# Design review of an antibody Fv against acyl carrier protein

## The starting design and how it sat

The target was an acyl carrier protein, and the binder was an antibody Fv made of a VH and a VL chain. Every structure and binding outcome here was computed, and none was measured in an experiment.

Target sequence: MTNLEKYNRAFTTILGVAEEDLPGLKYRGIQKWDSIAHMDLMNEMEELFLVHLSTLDVLNFSSYEKGMDILEAYGCPIREKA

Starting design: VH: QVQLQESGPGLVKPSETLSLTCTVSGFSISDSLLHWVRQAPGKGLEWLGVINSGGLTLYNTPFTSRLTISVDTSKNQFSLKLSSVTAADTAVYYCARIRLPKDSHWGQGTLVTVSS VL: EIVLTQSPDFQSVTPKEKVTITCRASQSVGKYLHWYQQKPDQSPKLLIKHATTLDSGIPSRFSGSGSGTDFTLTINSLEAEDAATYYCQQTGSGPITFGQGTKLEIK

Computed backbone of the complex, before any changes:
Amino acid sequence: MTNLEKYNRAFTTILGVAEEDLPGLKYRGIQKWDSIAHMDLMNEMEELFLVHLSTLDVLNFSSYEKGMDILEAYGCPIREKA
Amino acid sequence: QVQLQESGPGLVKPSETLSLTCTVSGFSISDSLLHWVRQAPGKGLEWLGVINSGGLTLYNTPFTSRLTISVDTSKNQFSLKLSSVTAADTAVYYCARIRLPKDSHWGQGTLVTVSS
Amino acid sequence: EIVLTQSPDFQSVTPKEKVTITCRASQSVGKYLHWYQQKPDQSPKLLIKHATTLDSGIPSRFSGSGSGTDFTLTINSLEAEDAATYYCQQTGSGPITFGQGTKLEIK
């Protein structure tokens, strides 16, 4: 699986959303992305990408796009470039 | 041009709720983490908690039962409520925008005294 | 909770001397250790971020080193204006914490 596929599956599995709904998705932008689901999502991201997210990174992971920026700053390329 | 300004009552009676507001300007709340930090007279810095623009919070352990931090994006405001205060809660209270490694901007602080 | 222990608590120093302040974390914080300067009646000012990186506008006489649990702030040639209290802060895990502070005074 590509890194983008792993990233998207974490969102779709934990938040119960479709892939086409991921662009622009924000913390509490849907009812299912609450504080409990957020911490589950963060644990999953750490396991999938073998990283330790700092306290500020966890709190800054506030959207689908910001999460990709954070993981890329850890050396985990997520976005496929055209 | 980034500015944070604490406001609220300077005197609070024991057992009541300390309530402060941080008004921000020069940046988008949607891109920020806002922290509350306090400093008792002659003492060190004590981190209280943080909130993101979506309302996710993390509180320092001793305050989890008494502290509420909230955000009102329409007013560019963050709030702190600390319930059941005692003299030990007398401190200068700071709000801060901390975007490490980018930057760290602090308000000037406001003294809150807990006294009968 | 990660406890940050600074050493020394207080130091009286002469201008132009080299000053070293240490911060030890109770468990690893990686590089997520930051240094602040606070002068009387002022809010804290960021000096060093991510253990070693100077914040914009900070004089080059300040430097930071370390990773994991052991960190050092160094002032290579002390200026009189550097008399202040210095705090380390960790953002690596759990609730954010500060060290207890190190007060530097001019002799």

Residues are numbered sequentially along each chain, not by an antibody convention.

The starting design sat over a short target helix running from T55 to N60. CDR-L3 met the start of this helix and the loop before it, largely through its main chain: VL T91 and VL G94 hydrogen-bonded to target T55, and VL G92 to target H52. VL T91 also lay against target L56, and VL I96 against target T55. Nearby, VL Y32 rested on target S54 and hydrogen-bonded to target Y74.

On the heavy-chain side, VH L33 covered target L56, L59 and N60, while VH L100 touched target L56. In CDR-H2, VH V50, N52 and L56 gathered around target L59, with VH L56 also reaching target Y27, S35 and H38. VH D31 formed a salt bridge with target K66.

## CDR-L3 at the start of the short helix

The first variant, VL G92I, was expected to reduce affinity sharply relative to the starting design. The glycine had hydrogen-bonded to target H52 through its backbone, and with isoleucine there the Fv could not be placed reliably on the target. A branched side chain may crowd this close approach or disfavor a backbone shape open to glycine.

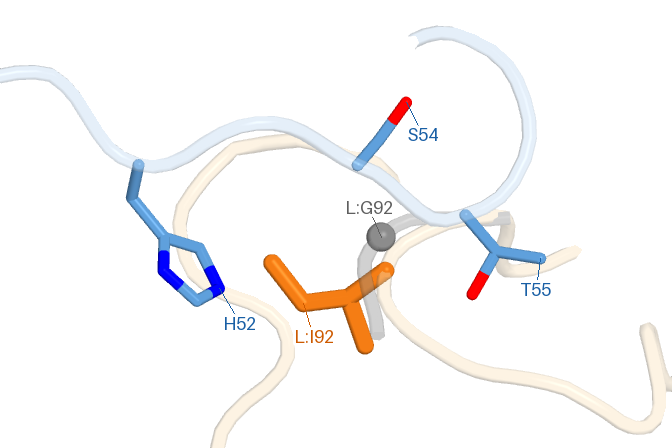
VL G92I is shown with the old residue in gray, the new side chain in orange, and target H52, S54 and T55 in blue. These views use one predicted model apiece and draw its polar contacts as dashes; the discussion ignores those that don't recur across predictions.

Next door, VL T91V was also expected to reduce affinity greatly. Threonine had made a main-chain hydrogen bond with target T55 and leaned on target L56, whereas the valine variant gave no dependable binding geometry. The two side chains are similar in shape, so the lost hydroxyl may have helped organize the loop, although the contacts with the target did not show such a role.

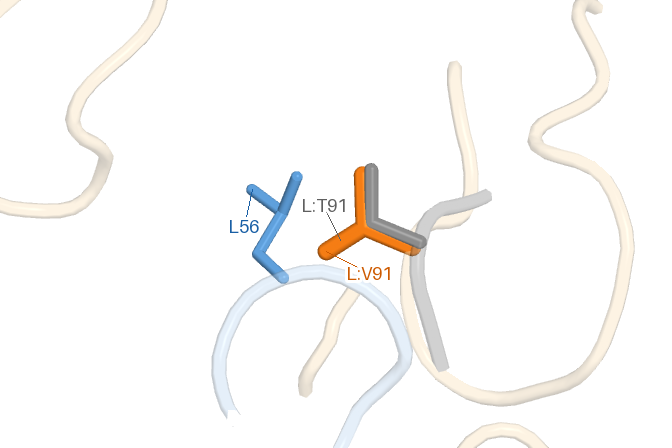
VL T91V is shown beside target L56.

## CDR-H2 around target L59

For VH N52M, the expectation was a large reduction in affinity. Asparagine had hydrogen-bonded to the backbone of target L59, and the methionine variant yielded no trustworthy model of the complex. Methionine cannot stand in for an amide as a hydrogen-bond donor, so the substitution probably left a polar backbone group without its partner.

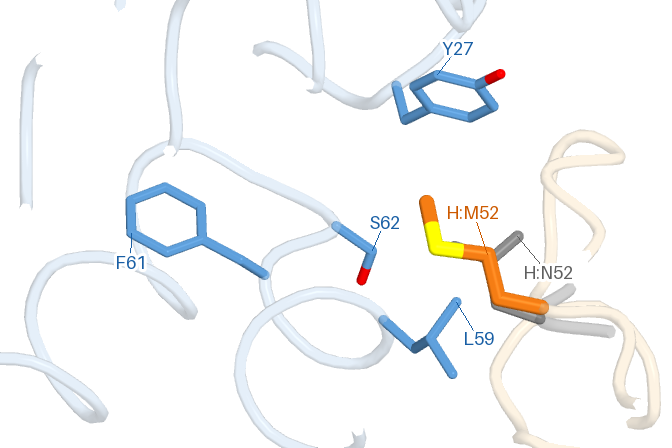
VH N52M is shown among target Y27, L59, F61 and S62.

VH L56W was expected to reduce affinity, though less severely. Tryptophan kept the leucine's contacts with target Y27, H38 and L59 but lost target S35. Elsewhere, VH L58 reached target L59 and VL Y32 gained packing and a hydrogen bond at target H52, while VL I96 left target T55. Changes as distant as the light chain suggest that the bulky ring shifted how the Fv sat. The starting design remained the best design so far.

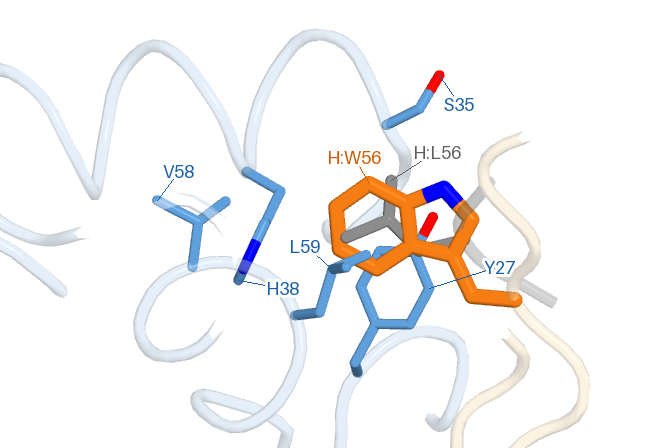
VH L56W is shown with target Y27, S35, H38, V58 and L59.

## CDR-H3 away from the target surface

With VH D103E, affinity was expected to stay about the same. Neither acid made a lasting contact with the target. VH R99 gained packing and a hydrogen bond with target N60, but it also came close to the positively charged target K66. Those effects may have offset each other, and the substitution was not kept.

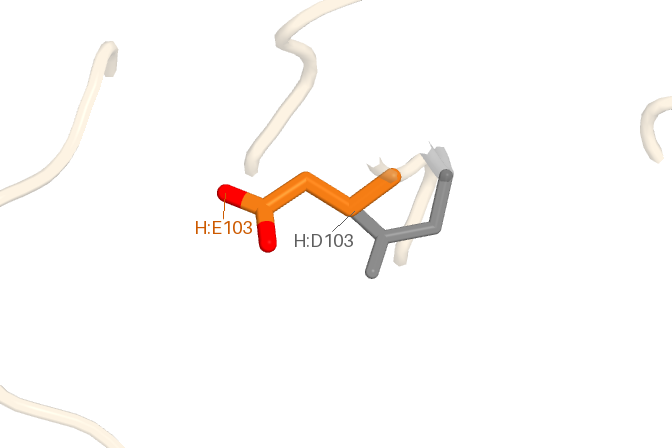
VH D103E is shown with no target residue near enough to draw.

VH S104A was likewise expected to leave affinity essentially unchanged. Neither serine nor alanine engaged the target steadily, so the hydroxyl appeared to matter little to the interface. Serine was retained.

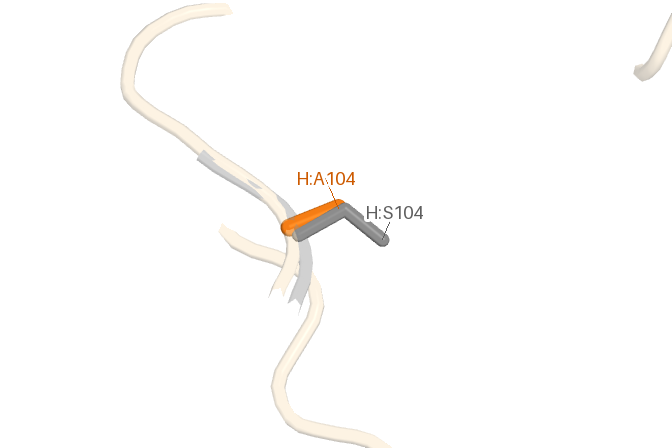
VH S104A is shown without target residues, as none lies close enough.

## CDR-H2 beside target Y27

VH G54L was expected to enhance affinity. Glycine had only grazed Y27 and R28 in a target loop, whereas leucine packed against Y27, and VH L58 gained contact with target L59. A nonpolar side chain suits an aromatic neighbor, and the extra buried surface is a plausible source of the gain. This variant became the best design so far and the basis for the next substitutions.

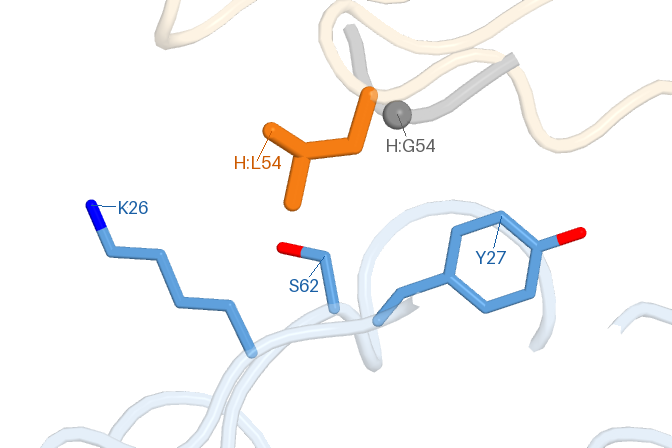
VH G54L is shown near target K26, Y27 and S62.

## The CDR-L3 glycines

On that background, VL G94Y was expected to reduce affinity steeply. Tyrosine preserved the glycine's backbone hydrogen bond to target T55 and added no new contact, so the contacts did not explain the loss. Strain from fitting a large residue into this part of the loop is one possibility.

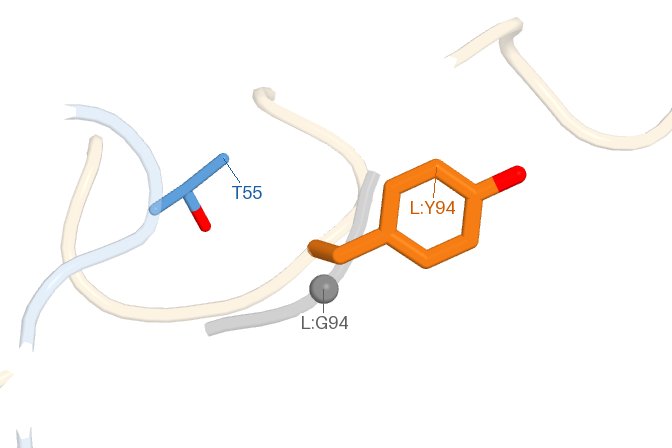
VL G94Y is shown next to target T55.

VL G92I, now in the presence of VH L54, was again expected to reduce affinity by a wide margin. Where glycine had offered its backbone to target H52, isoleucine once more left the placement of the Fv uncertain. The added packing in CDR-H2 evidently did not compensate.

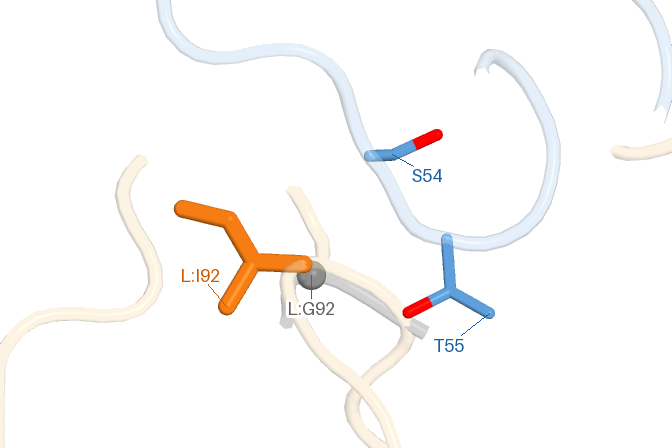
VL G92I is shown with target S54 and T55.

A large reduction in affinity was also expected for VL G94P. Proline lay against target T55 but gave up the backbone hydrogen bond to it, while VH L100 picked up contact with target L56. Proline lacks an amide hydrogen and restricts the main chain. Since tyrosine had kept the bond and still fared badly, a need for glycine's small size or flexibility fits both results better than the bond alone. Both glycines stayed.

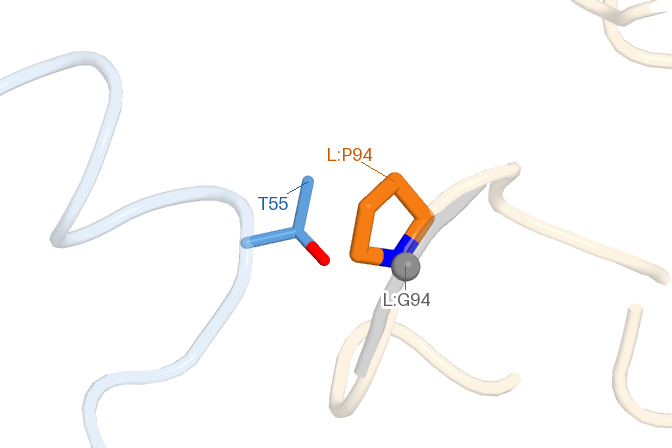
VL G94P is shown alongside target T55.

## The heavy-chain loops at target Y27, L56 and L59

VH L56K was expected to reduce affinity drastically. Leucine had occupied the space among target Y27, S35, H38 and L59, and no reliable bound arrangement emerged with lysine. The likely costs were the loss of leucine's fit and the partial burial of a charge with no acidic partner among those residues.

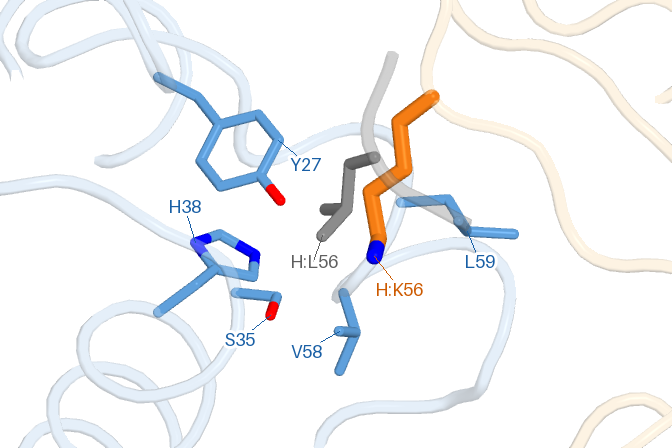
VH L56K is shown amid target Y27, S35, H38, V58 and L59.

In CDR-H3, VH I98T was expected to enhance affinity. Both isoleucine and threonine made only glancing contact with target L56, but in the variant VH L100 packed against target N60. The benefit therefore seemed indirect: a smaller, more polar residue may have let the loop settle differently on the helix. The substitution was carried forward, making VH G54L/I98T the best design so far.

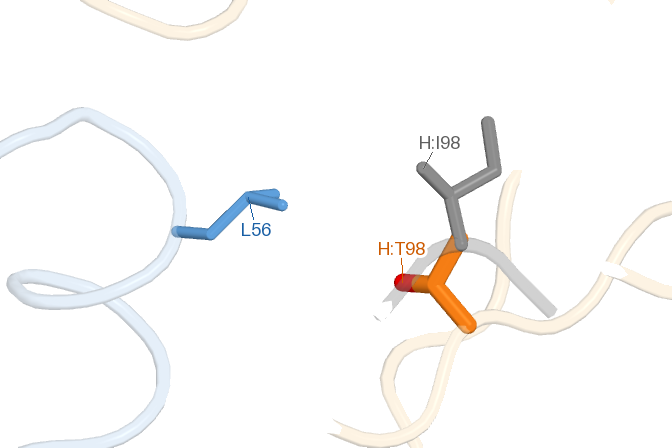
VH I98T is shown near target L56.

The reversion VH L54G, made with VH T98 in place, was expected to reduce affinity strongly. Packing against target Y27 gave way to the original faint contact with target Y27 and R28. This supported the inference that the leucine contributed by covering the tyrosine, and that the CDR-H3 substitution had not made it dispensable.

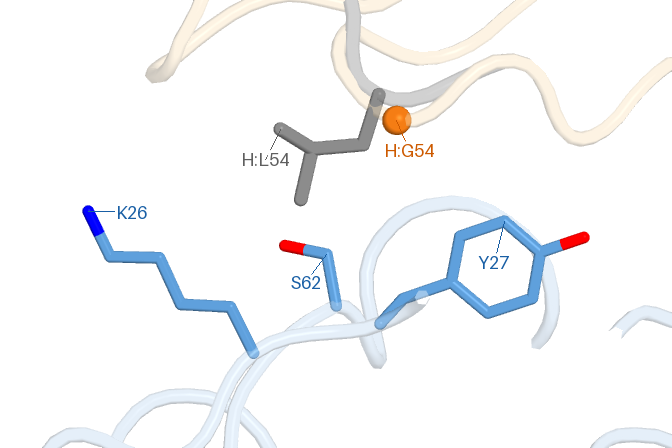
VH L54G is shown with target K26, Y27 and S62.

## CDR-L3 beside target H52

Added to VH G54L/I98T, VL G92I was still expected to reduce affinity severely. As before, a glycine whose backbone bonded to target H52 was replaced, and the complex could no longer be modelled with confidence. The same result on each background pointed to a local problem with isoleucine, although no other replacement was tried here.

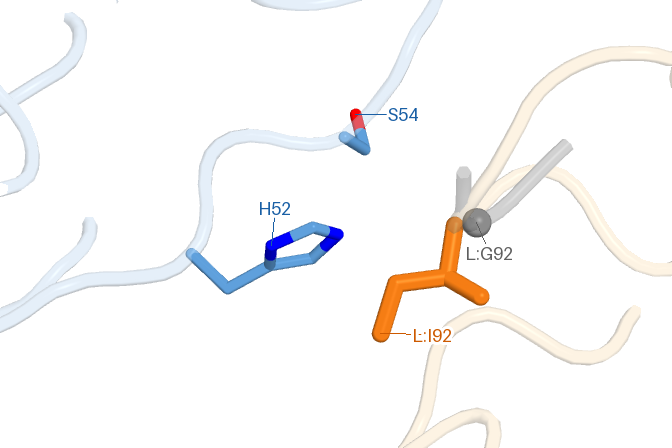
VL G92I is shown beside target H52 and S54.

## CDR-H2 between target Y27, H38 and L59

The isomeric substitution VH L56I was expected to reduce affinity greatly. Isoleucine kept target Y27 but lost target S35, H38 and L59. In addition, VH V50 parted from target L59, VH L54 from target Y27 and VL I96 from target T55. New contacts of VH L100 with target D57 and of VL Y32 with target H52 did not make up the difference. Hydrophobicity alone was apparently insufficient, and branching next to the backbone probably gave the wrong shape for this site.

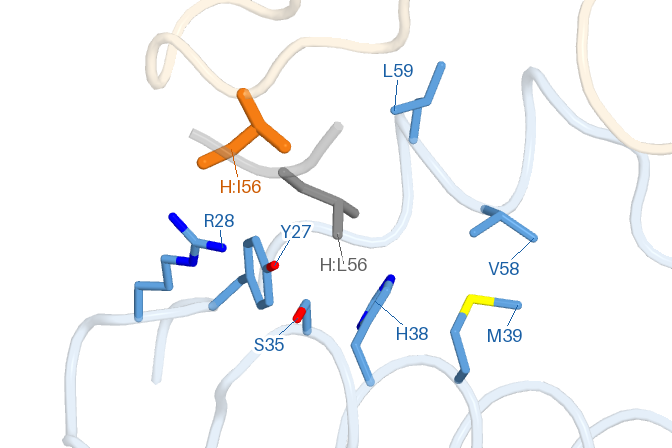
VH L56I is shown with surrounding target residues, including Y27, S35, H38 and L59.

VH L56T, too, was expected to reduce affinity sharply. In place of leucine's contacts with target Y27, S35, H38 and L59, there was no well-defined complex to examine. Threonine branches as isoleucine does and is shorter and more polar, so it probably filled the site poorly. With tryptophan and lysine also predicted to be worse, the site seemed to call for leucine's particular shape and nonpolar character.

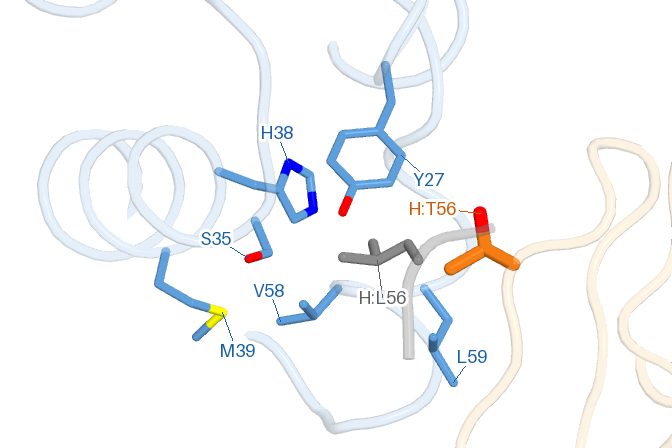
VH L56T is shown among target Y27, S35, H38, M39, V58 and L59.

## Heavy-chain positions bordering the short helix

VH T98L was expected to reduce affinity. Leucine, like threonine, only brushed target L56. VH L100 lost its contact with target N60, although VH L54 gained one with target K26. Threonine had now outperformed both larger aliphatic residues, each time together with the VH L100 contact on target N60, which fitted an effect on the set of CDR-H3. Threonine was kept.

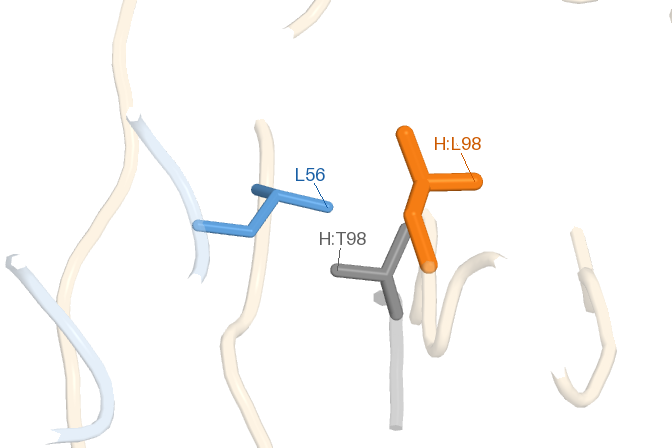
VH T98L is shown next to target L56.

For VH T57M, affinity was also expected to be reduced. Both residues made only marginal contact with target L59, but with methionine VH L56 lost target S35 and VH L100 lost target N60. The threonine may have helped hold CDR-H2 in a shape that seated the Fv well, and it was retained.

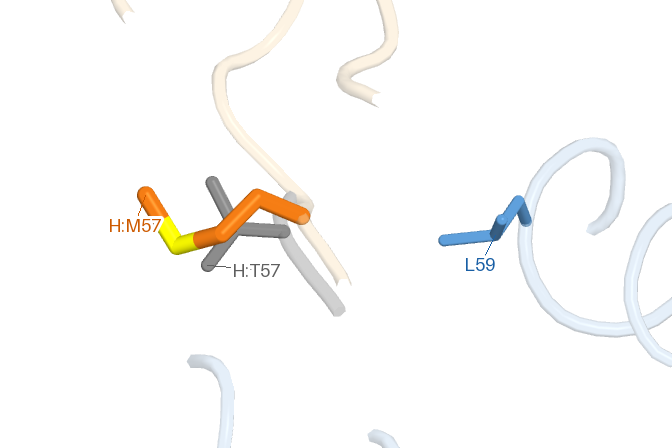
VH T57M is shown near target L59.

## The interface as a whole

The best design overall carried VH G54L/I98T with an unchanged VL. Together, these substitutions were expected to enhance affinity greatly over the starting design.

Final design: VH: QVQLQESGPGLVKPSETLSLTCTVSGFSISDSLLHWVRQAPGKGLEWLGVINSLGLTLYNTPFTSRLTISVDTSKNQFSLKLSSVTAADTAVYYCARTRLPKDSHWGQGTLVTVSS VL: EIVLTQSPDFQSVTPKEKVTITCRASQSVGKYLHWYQQKPDQSPKLLIKHATTLDSGIPSRFSGSGSGTDFTLTINSLEAEDAATYYCQQTGSGPITFGQGTKLEIK

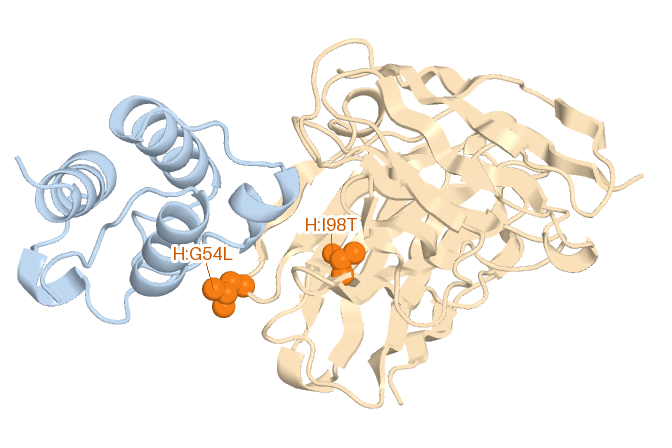
The whole final complex is shown with the target in pale blue, the binder in pale orange, and the side chains changed by VH G54L/I98T as orange spheres.

This interface was modelled with confidence and kept most of the original contacts. It added VH L54 on target Y27, VH L58 on target L59, and a backbone hydrogen bond from VL S93 to target T55. VH L100 now rested on target N60 instead of target L56, and the salt bridge between VH D31 and target K66 was no longer among the contacts.

The predictions favored a binder that combined nonpolar packing along the short target helix with precise backbone hydrogen bonds. On the heavy chain, that meant aliphatic side chains at VH L33, V50, L58 and L100, leucine specifically at VH 56, and leucine at VH 54 against target Y27. They also favored asparagine at VH 52 for the backbone of target L59, and threonine over larger nonpolar residues at VH 57 and 98.

On the light chain, the predictions favored keeping VL T91, G92 and G94, whose main chain met target H52 and T55, with VL Y32 and I96 packing alongside. They argued against bulky residues at those glycines, proline at VL 94, nonpolar replacements for VL T91 or VH N52, and any of the changes in size, charge or branching tried at VH L56. Conservative substitutions at VH 103 and 104, away from the target, brought no predicted gain.